User: How does this starting nanobody sit on its target, a RelE/ParE family toxin of a type II toxin-antitoxin system from Carbonactinospora thermoautotrophica?

Target: MAYRIIFDPYADAVRKTLPLAAKVALRALLAALARDPTVVGRSVGGNPFHRSASFGKHGLVFYFDDMRQTITIKEIIWAK

Starting nanobody: EVQLVESGGGLVQAGGSLRLSCVASGITIRDSMMAWYRQPPGNERDWVATIARTRTAYADSVKGRFTVSRDNAKNTLYLQMNSLEPEDTATYYCWDGNNNIWGQGTLVTVSS

In silico complex, binder last:
């Protein structure tokens, strides 16, 4: 069953300002997270509810996995 | 204004118990992902336990011994620590993940 993706307001604002290439790469990451987040990303500091994943060449996403098929995107970074 | 304040640390003999508290002010923790981290002397801060709504998870080193819980009416996060070992010696920090706020920590020393 697919995961639901929710955006924190700050992350949603950053998403809207991303360049097209970054938006395309982010969309691919979000699709992978929605299908099976266990094959993407890593825990932050060992906390299994707090995770990060890269996208494209310069992107990093921090997100919460509530262990009930909901992913909340907390922060999006595009280091360019 | 916005603060997390830990308390309940102290010196305890191995095998003993302590209950740590983290009182939040200026924010409500009811729906936040809350966690405990600890920093052993001379080491980096390590994850201990997380509570997200009613779901909890624990580092392997503390499973079965520690319990995280929260009291929404008191806006307080707890860490019940049982069967304490010298390796549990650390400064314990409360973290509100939703607001990215850390407490200043409470020291736990476990002696043999």
């Amino acid at each position: 069953m697919a995961y639901r993706i929710i955006f924190d307001p700050y992350a949603d604002a950053v998403r809207k300002t991303l360049p097209l290439a970054a938006k395309v790469a982010l969309r691919a990451l979000l699709a992978a997270l929605a299908r099976d987040p266990t094959v993407v990303g890593r825990s932050v500091g060992g906390n299994p509810f707090h995770r990060s994943a890269s996208f494209g060449k310069h992107g990093l996403v921090f997100y919460f996995d509530d262990m009930r098929q909901t992913i909340t995107i907390k922060e999006i970074i595009w280091a360019k | 204004e916005v603060q997390l304040v830990e308390s309940g640390g102290g010196l305890v003999q191995a095998g003993g118990s302590l209950r740590l508290s983290c009182v939040a002010s200026g924010i409500t923790i009811r729906d936040s992902m809350m966690a405990w981290y600890r920093q052993p002397p001379g080491n980096e801060r390590d994850w201990v336990a997380t509570i997200a709504r009613t779901r909890t998870a624990y580092a392997d080193s503390v499973k079965g011994r520690f319990t995280v819980s929260r009291d929404n009416a008191k806006n307080t996060l707890y860490l019940q620590m049982n069967s304490l070992e010298p390796e549990d010696t650390a400064t314990y920090y409360c973290w509100d993940g939703n607001n990215n706020i850390w407490g200043q920590g409470t020291l736990v020393t476990v002696s043999s």

Reply: It wraps around a target loop. With each chain numbered sequentially, the binder's M33 in CDR1 and T50, A52, R55 and A57 in CDR2 surround target F49. Binder Y37 and T50 hydrogen-bond to target N47, framework W47 covers target G46, N47 and P48, and W95 in CDR3 meets target H50. All structures and outcomes here come from computation, not from experiment.

User: The first candidate is M33I/A57S/N98S. M33 rests against target F49 and F64, A57 touches F49, and N98 in CDR3 grazes target F64 and K74. What happens?

Reply: Predicted affinity falls sharply, and no reliable pose emerges. Branching at 33 and a hydroxyl at 57 may disturb the greasy enclosure of target F49.

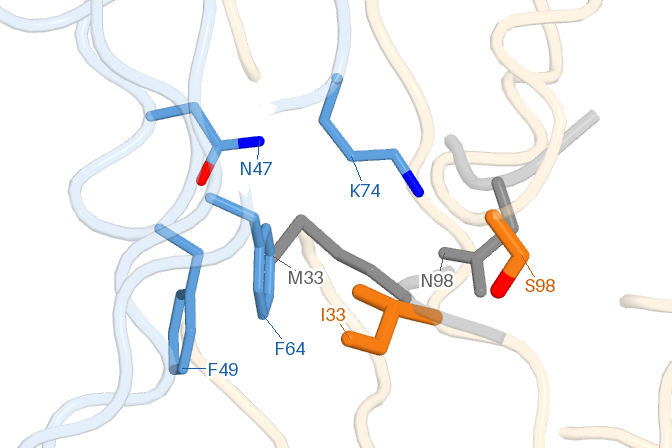
M33I and N98S are shown with target F49, F64 and K74, with old side chains gray, new ones orange and target residues blue. In every panel, a dashed line is a polar contact in that particular model; the text follows the consensus of the predictions, so the two can differ.

User: What about T50A/A52T/G97R? T50 bonds to target N47, both it and A52 touch target F49, and G97 in CDR3 skims target F64 and K74.

Reply: It underperforms badly in silico, with no trustworthy placement. Alanine cannot make threonine's hydrogen bond, and arginine may be repelled by target K74.

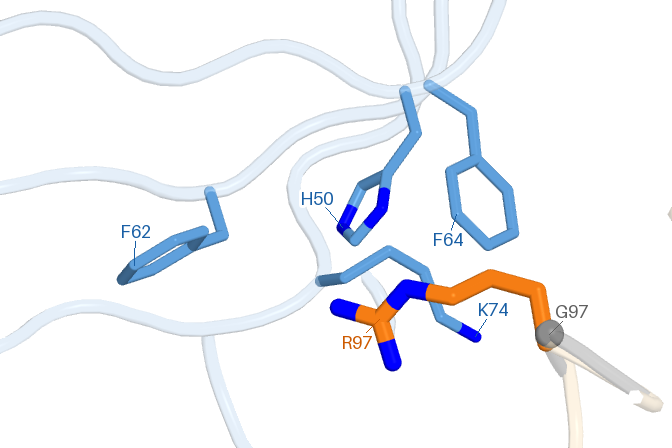
G97R is overlaid on the earlier pose beside target H50, F62, F64 and K74.

User: And T50E/R55T/A57L? All three original residues touch target F49, and R55 also lies against target R68, a like charge.

Reply: This candidate is predicted to bind far more weakly, and its pose is uncertain. Burying glutamate beside an aromatic ring could outweigh any relief from repulsion.

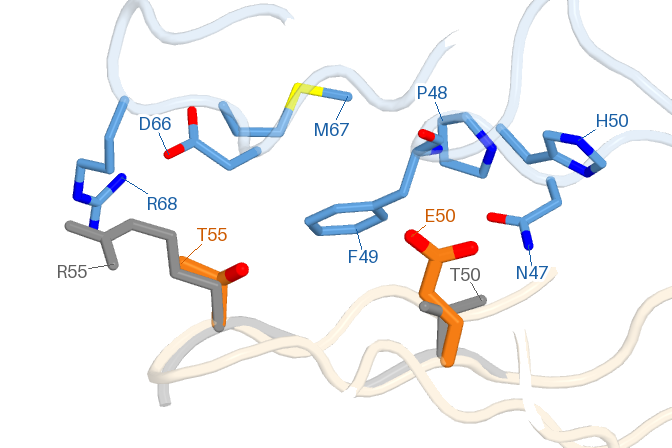
R55T and T50E are overlaid on the earlier pose near target N47, F49 and R68.

User: How does R55N/W95T/G97A fare? It replaces the arginine beside target R68, the tryptophan on target H50 and the glycine near target F64.

Reply: Predicted affinity drops steeply, with no dependable pose. Perhaps neither small CDR3 side chain makes up for the tryptophan's nonpolar surface.

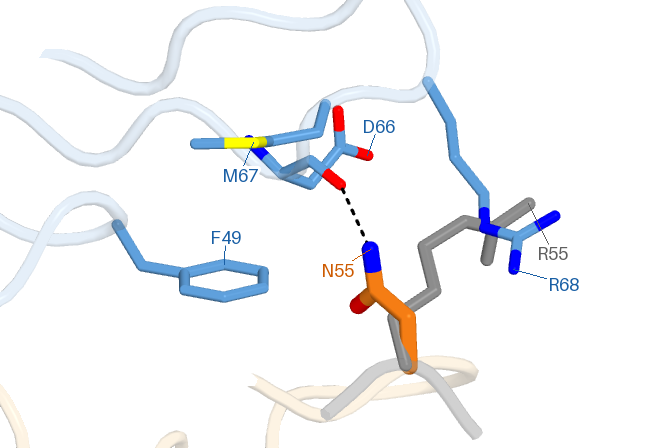
R55N appears with target F49, D66, M67 and R68.

User: Next is T50N/W95Y/N98Y, changing the residues that meet target N47, target H50 and, lightly, target F64 and K74.

Reply: It underperforms in silico and cannot be placed reliably. Asparagine can still hydrogen-bond, but its shape may fit less well than threonine's; either tyrosine could also be responsible.

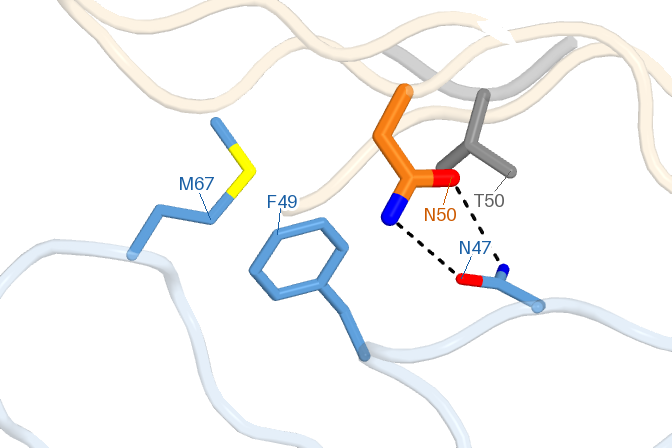
T50N appears with target N47, F49 and M67.

User: What of A52N/T54W/N98D? A52 touches target F49, T54 in CDR2 has no lasting contact, and N98 only brushes the target.

Reply: Predicted affinity rises, making this the best design so far. N52 keeps target F49 and hydrogen-bonds to the backbone of target D66, while W54 lies against target D66 and R68. R55 moves off target R68, and D98 remains peripheral. The added bond and aromatic surface probably help, though neither is tested alone.

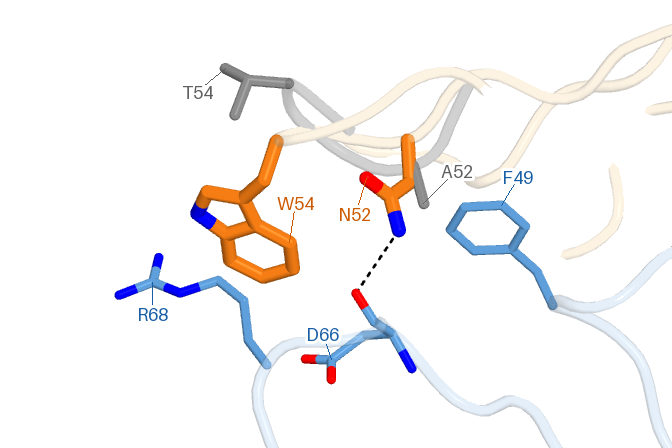
A52N and T54W are shown with target F49, D66 and R68.

User: From there, what does N52H/G97P/D98G do? N52 bonds to target D66, and the other two sit loosely by target F64 and K74.

Reply: Predicted binding is much weaker, with no convincing pose. Histidine may miss the backbone bond, and proline next to glycine could reshape CDR3.

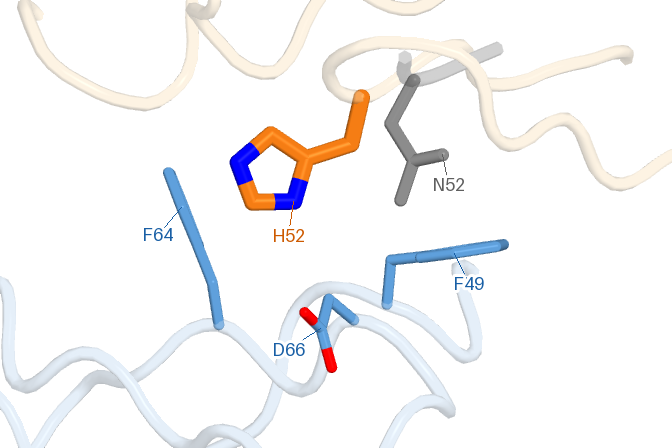
N52H is drawn beside target F49, F64 and D66.

User: And T50I/N52K? Both original residues touch target F49, and they bond to target N47 and D66, respectively.

Reply: It underperforms heavily in silico, leaving the pose unresolved. Isoleucine lacks the hydroxyl and lysine is much longer than asparagine, so both hydrogen bonds may be lost.

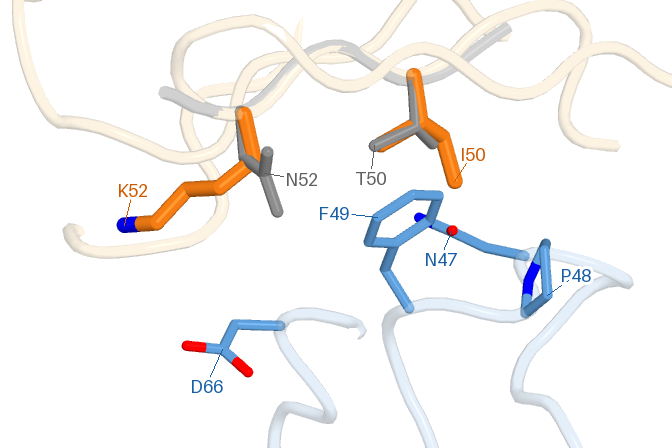
N52K and T50I are overlaid on the earlier pose near target N47, F49 and D66.

User: How about N52Y/T56I/N99R? N52 holds the backbone of target D66, while T56 in CDR2 and N99 in CDR3 make no regular contact.

Reply: Predicted affinity is about unchanged, so the edits are not kept. Y52 trades the hydrogen bond for contact with target F49, F64 and D66. I56 grazes target F49, and R99 stays clear. Binder R53 gains a salt bridge to target D66, but W54 loses that residue and R55 nears target R68 again. Gains and losses seem to cancel.

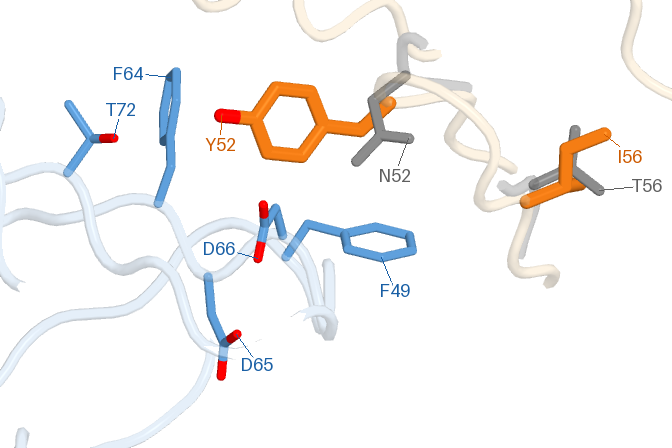
N52Y and T56I are shown with target F49, F64 and D66.

User: What happens with N52D/G97T/D98W, at the bond to target D66 and the light contacts with target F64 and K74?

Reply: Predicted affinity falls a long way, and the placement is unreliable. Aspartate lacks asparagine's hydrogen-bond donor and brings negative charge near target D66, which may explain part of it.

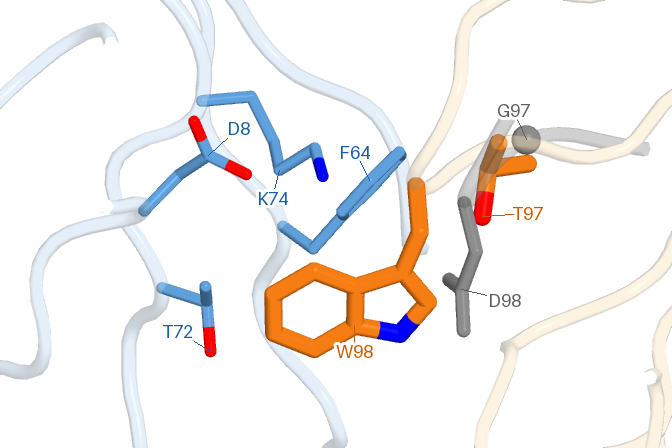
D98W and G97T are drawn with target D8, F64 and K74.

User: And T56I/N99H, where neither original residue keeps any contact with the target?

Reply: It outperforms the best design so far in silico and replaces it. Neither new side chain holds a contact, and R55 again approaches the like-charged target R68. The contacts do not explain the gain.

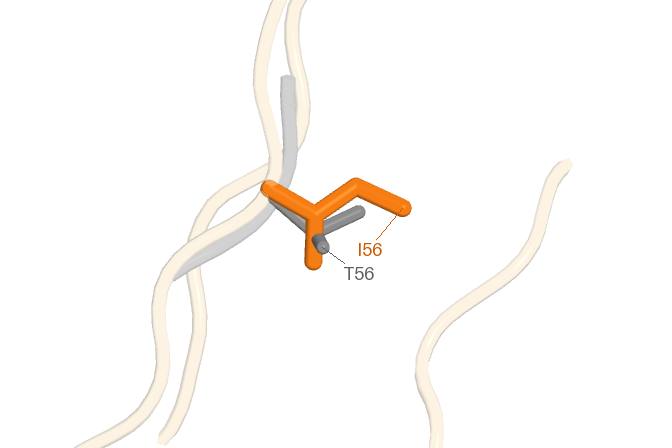
T56I is shown with no target residue close enough to draw.

User: Next comes A35Q/N52Y/A57Y. A35 in CDR1 grazes target N47, N52 bonds to target D66, and A57 touches target F49.

Reply: It is predicted to bind far more weakly, without a credible pose. Y52 was tolerated earlier, so crowding from Q35 or Y57 is the likelier cause.

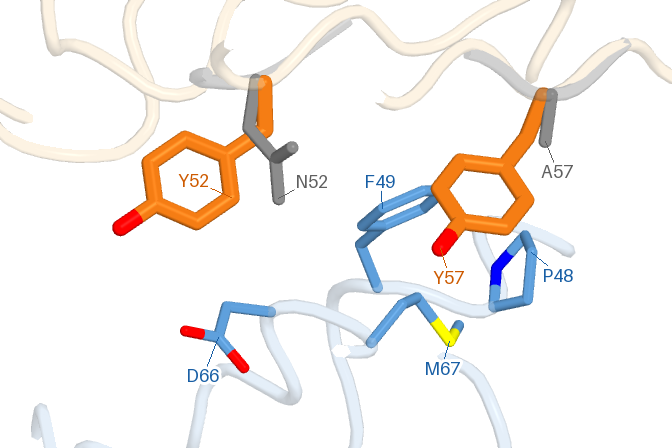
N52Y and A57Y are overlaid on the earlier pose beside target P48, F49 and D66.

User: What about A35S/G97I/D98L? A35 only brushes target N47, as the other two do target F64 and K74.

Reply: Predicted affinity falls sharply. S35 bonds to target N47, I97 meets target H50, and L98 touches target F64 while its backbone bonds to target K74. However, binder W47 loses a backbone bond to target G45, and N52 leaves target F49. The new contacts may come at the cost of the overall fit, though the cause is unclear.

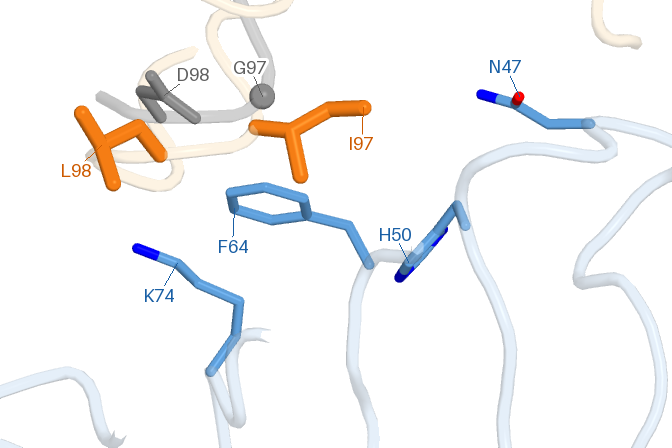
G97I and D98L appear with target H50, F64 and K74.

User: And R55G/W95S/G97V? R55 now touches target F49 and M67, bonds to the M67 backbone and sits near target R68. W95 covers target H50 and F64, and G97 skims F64 and K74.

Reply: This candidate is predicted to bind more tightly and becomes the best design so far. V97 takes over target H50 and F64, S95 makes no lasting contact, and G55 just grazes target M67. Binder Y37, W47 and T50 gain packing with target N47, F49 and M67, respectively, although W47's bond to target G45 and N52's contact with F49 go. Removing the repulsion may help, and shrinking 95 may make room for a branched residue at 97, room that I97 perhaps lacked.

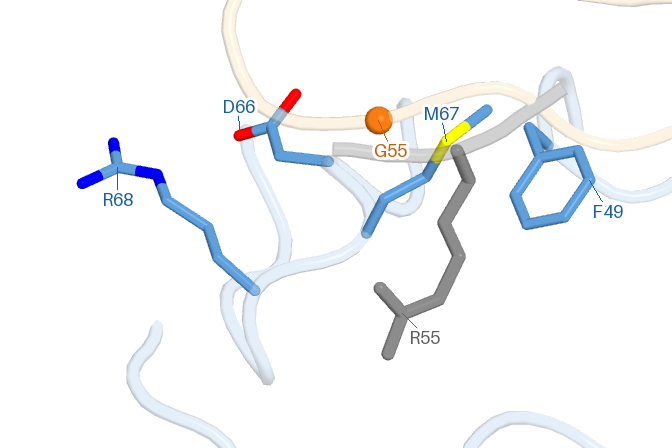
R55G is shown with target F49, D66, M67 and R68.

User: What does V97G/D98E do? V97 rests on target H50 and F64, and D98 now touches F64 and forms a salt bridge with target K74.

Reply: It underperforms in silico. G97 hardly reaches target H50 or F64. E98 keeps the salt bridge but leaves F64 and approaches the like-charged target D8. Lost packing and added repulsion probably both contribute.

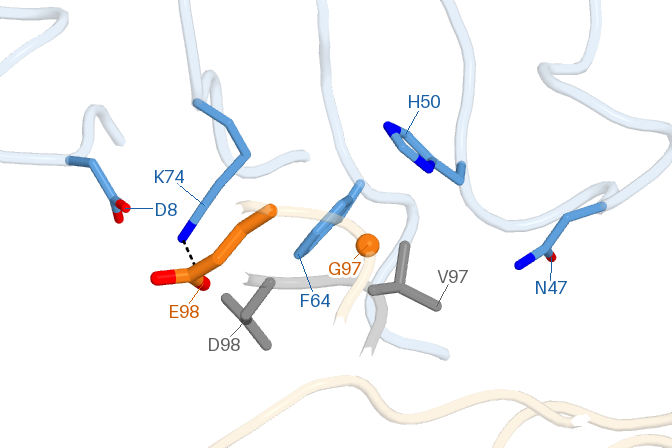
D98E and V97G are drawn with target D8, H50, F64 and K74.

User: How does G55W/V97Q fare? G55 brushes target M67, and V97 covers target H50 and F64.

Reply: Predicted affinity drops steeply, and no pose is dependable. Tryptophan may crowd CDR2, while polar glutamine seems a poor match for the aromatic patch.

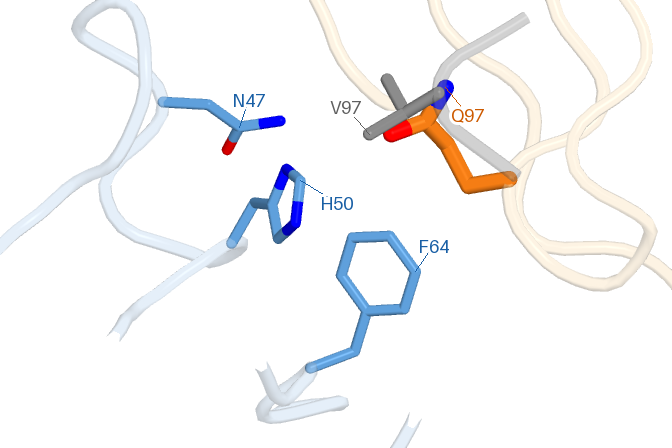
V97Q appears with target N47, H50 and F64.

User: And N52Q/I56Y/D98E? N52 bonds to target D66, I56 grazes target M67, and D98 pairs with target K74.

Reply: It is predicted to bind more weakly. Q52 bonds to the backbones of target D65 and D66 and touches D66 and M67, while Y56 still only grazes M67. E98 keeps target F64 and K74 but again nears target D8. That repulsion is a plausible cost in both E98 candidates, though never isolated.

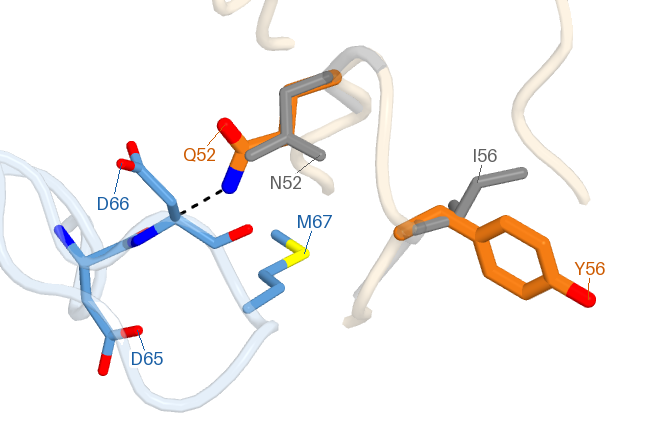
N52Q and I56Y are shown with target D65, D66 and M67.

User: Which design is best overall?

Reply: It is the one carrying A52N/T54W/R55G/T56I/W95S/G97V/N98D/N99H. Its predicted affinity is far above the starting design's, and its interface is modelled with confidence.

Final nanobody: EVQLVESGGGLVQAGGSLRLSCVASGITIRDSMMAWYRQPPGNERDWVATINRWGIAYADSVKGRFTVSRDNAKNTLYLQMNSLEPEDTATYYCSDVDHNIWGQGTLVTVSS

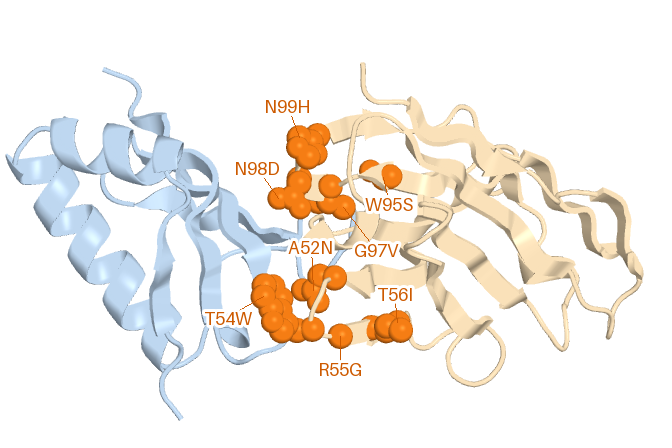
The final complex has the target in pale blue, the binder in pale orange and the changed side chains as orange spheres.

User: So what does this target want from a binder?

Reply: The predictions favor a snug enclosure of target F49 by binder M33, W47, T50 and a small A57, with Y37 and T50 hydrogen-bonding to target N47. In CDR2, they favor a short amide at 52 for the backbone of target D66, a broad aromatic at 54 against target D66 and R68, and glycine at 55. In CDR3, they favor valine at 97 on target H50 and F64, paired with a small residue at 95, and aspartate at 98, which reaches target K74 while staying clear of target D8.

They disfavor replacing T50, putting charge at 52, adding bulk at 57 and lengthening the acid at 98. Because edits always come in groups, these preferences are inferences, and extra contacts alone do not guarantee tighter predicted binding.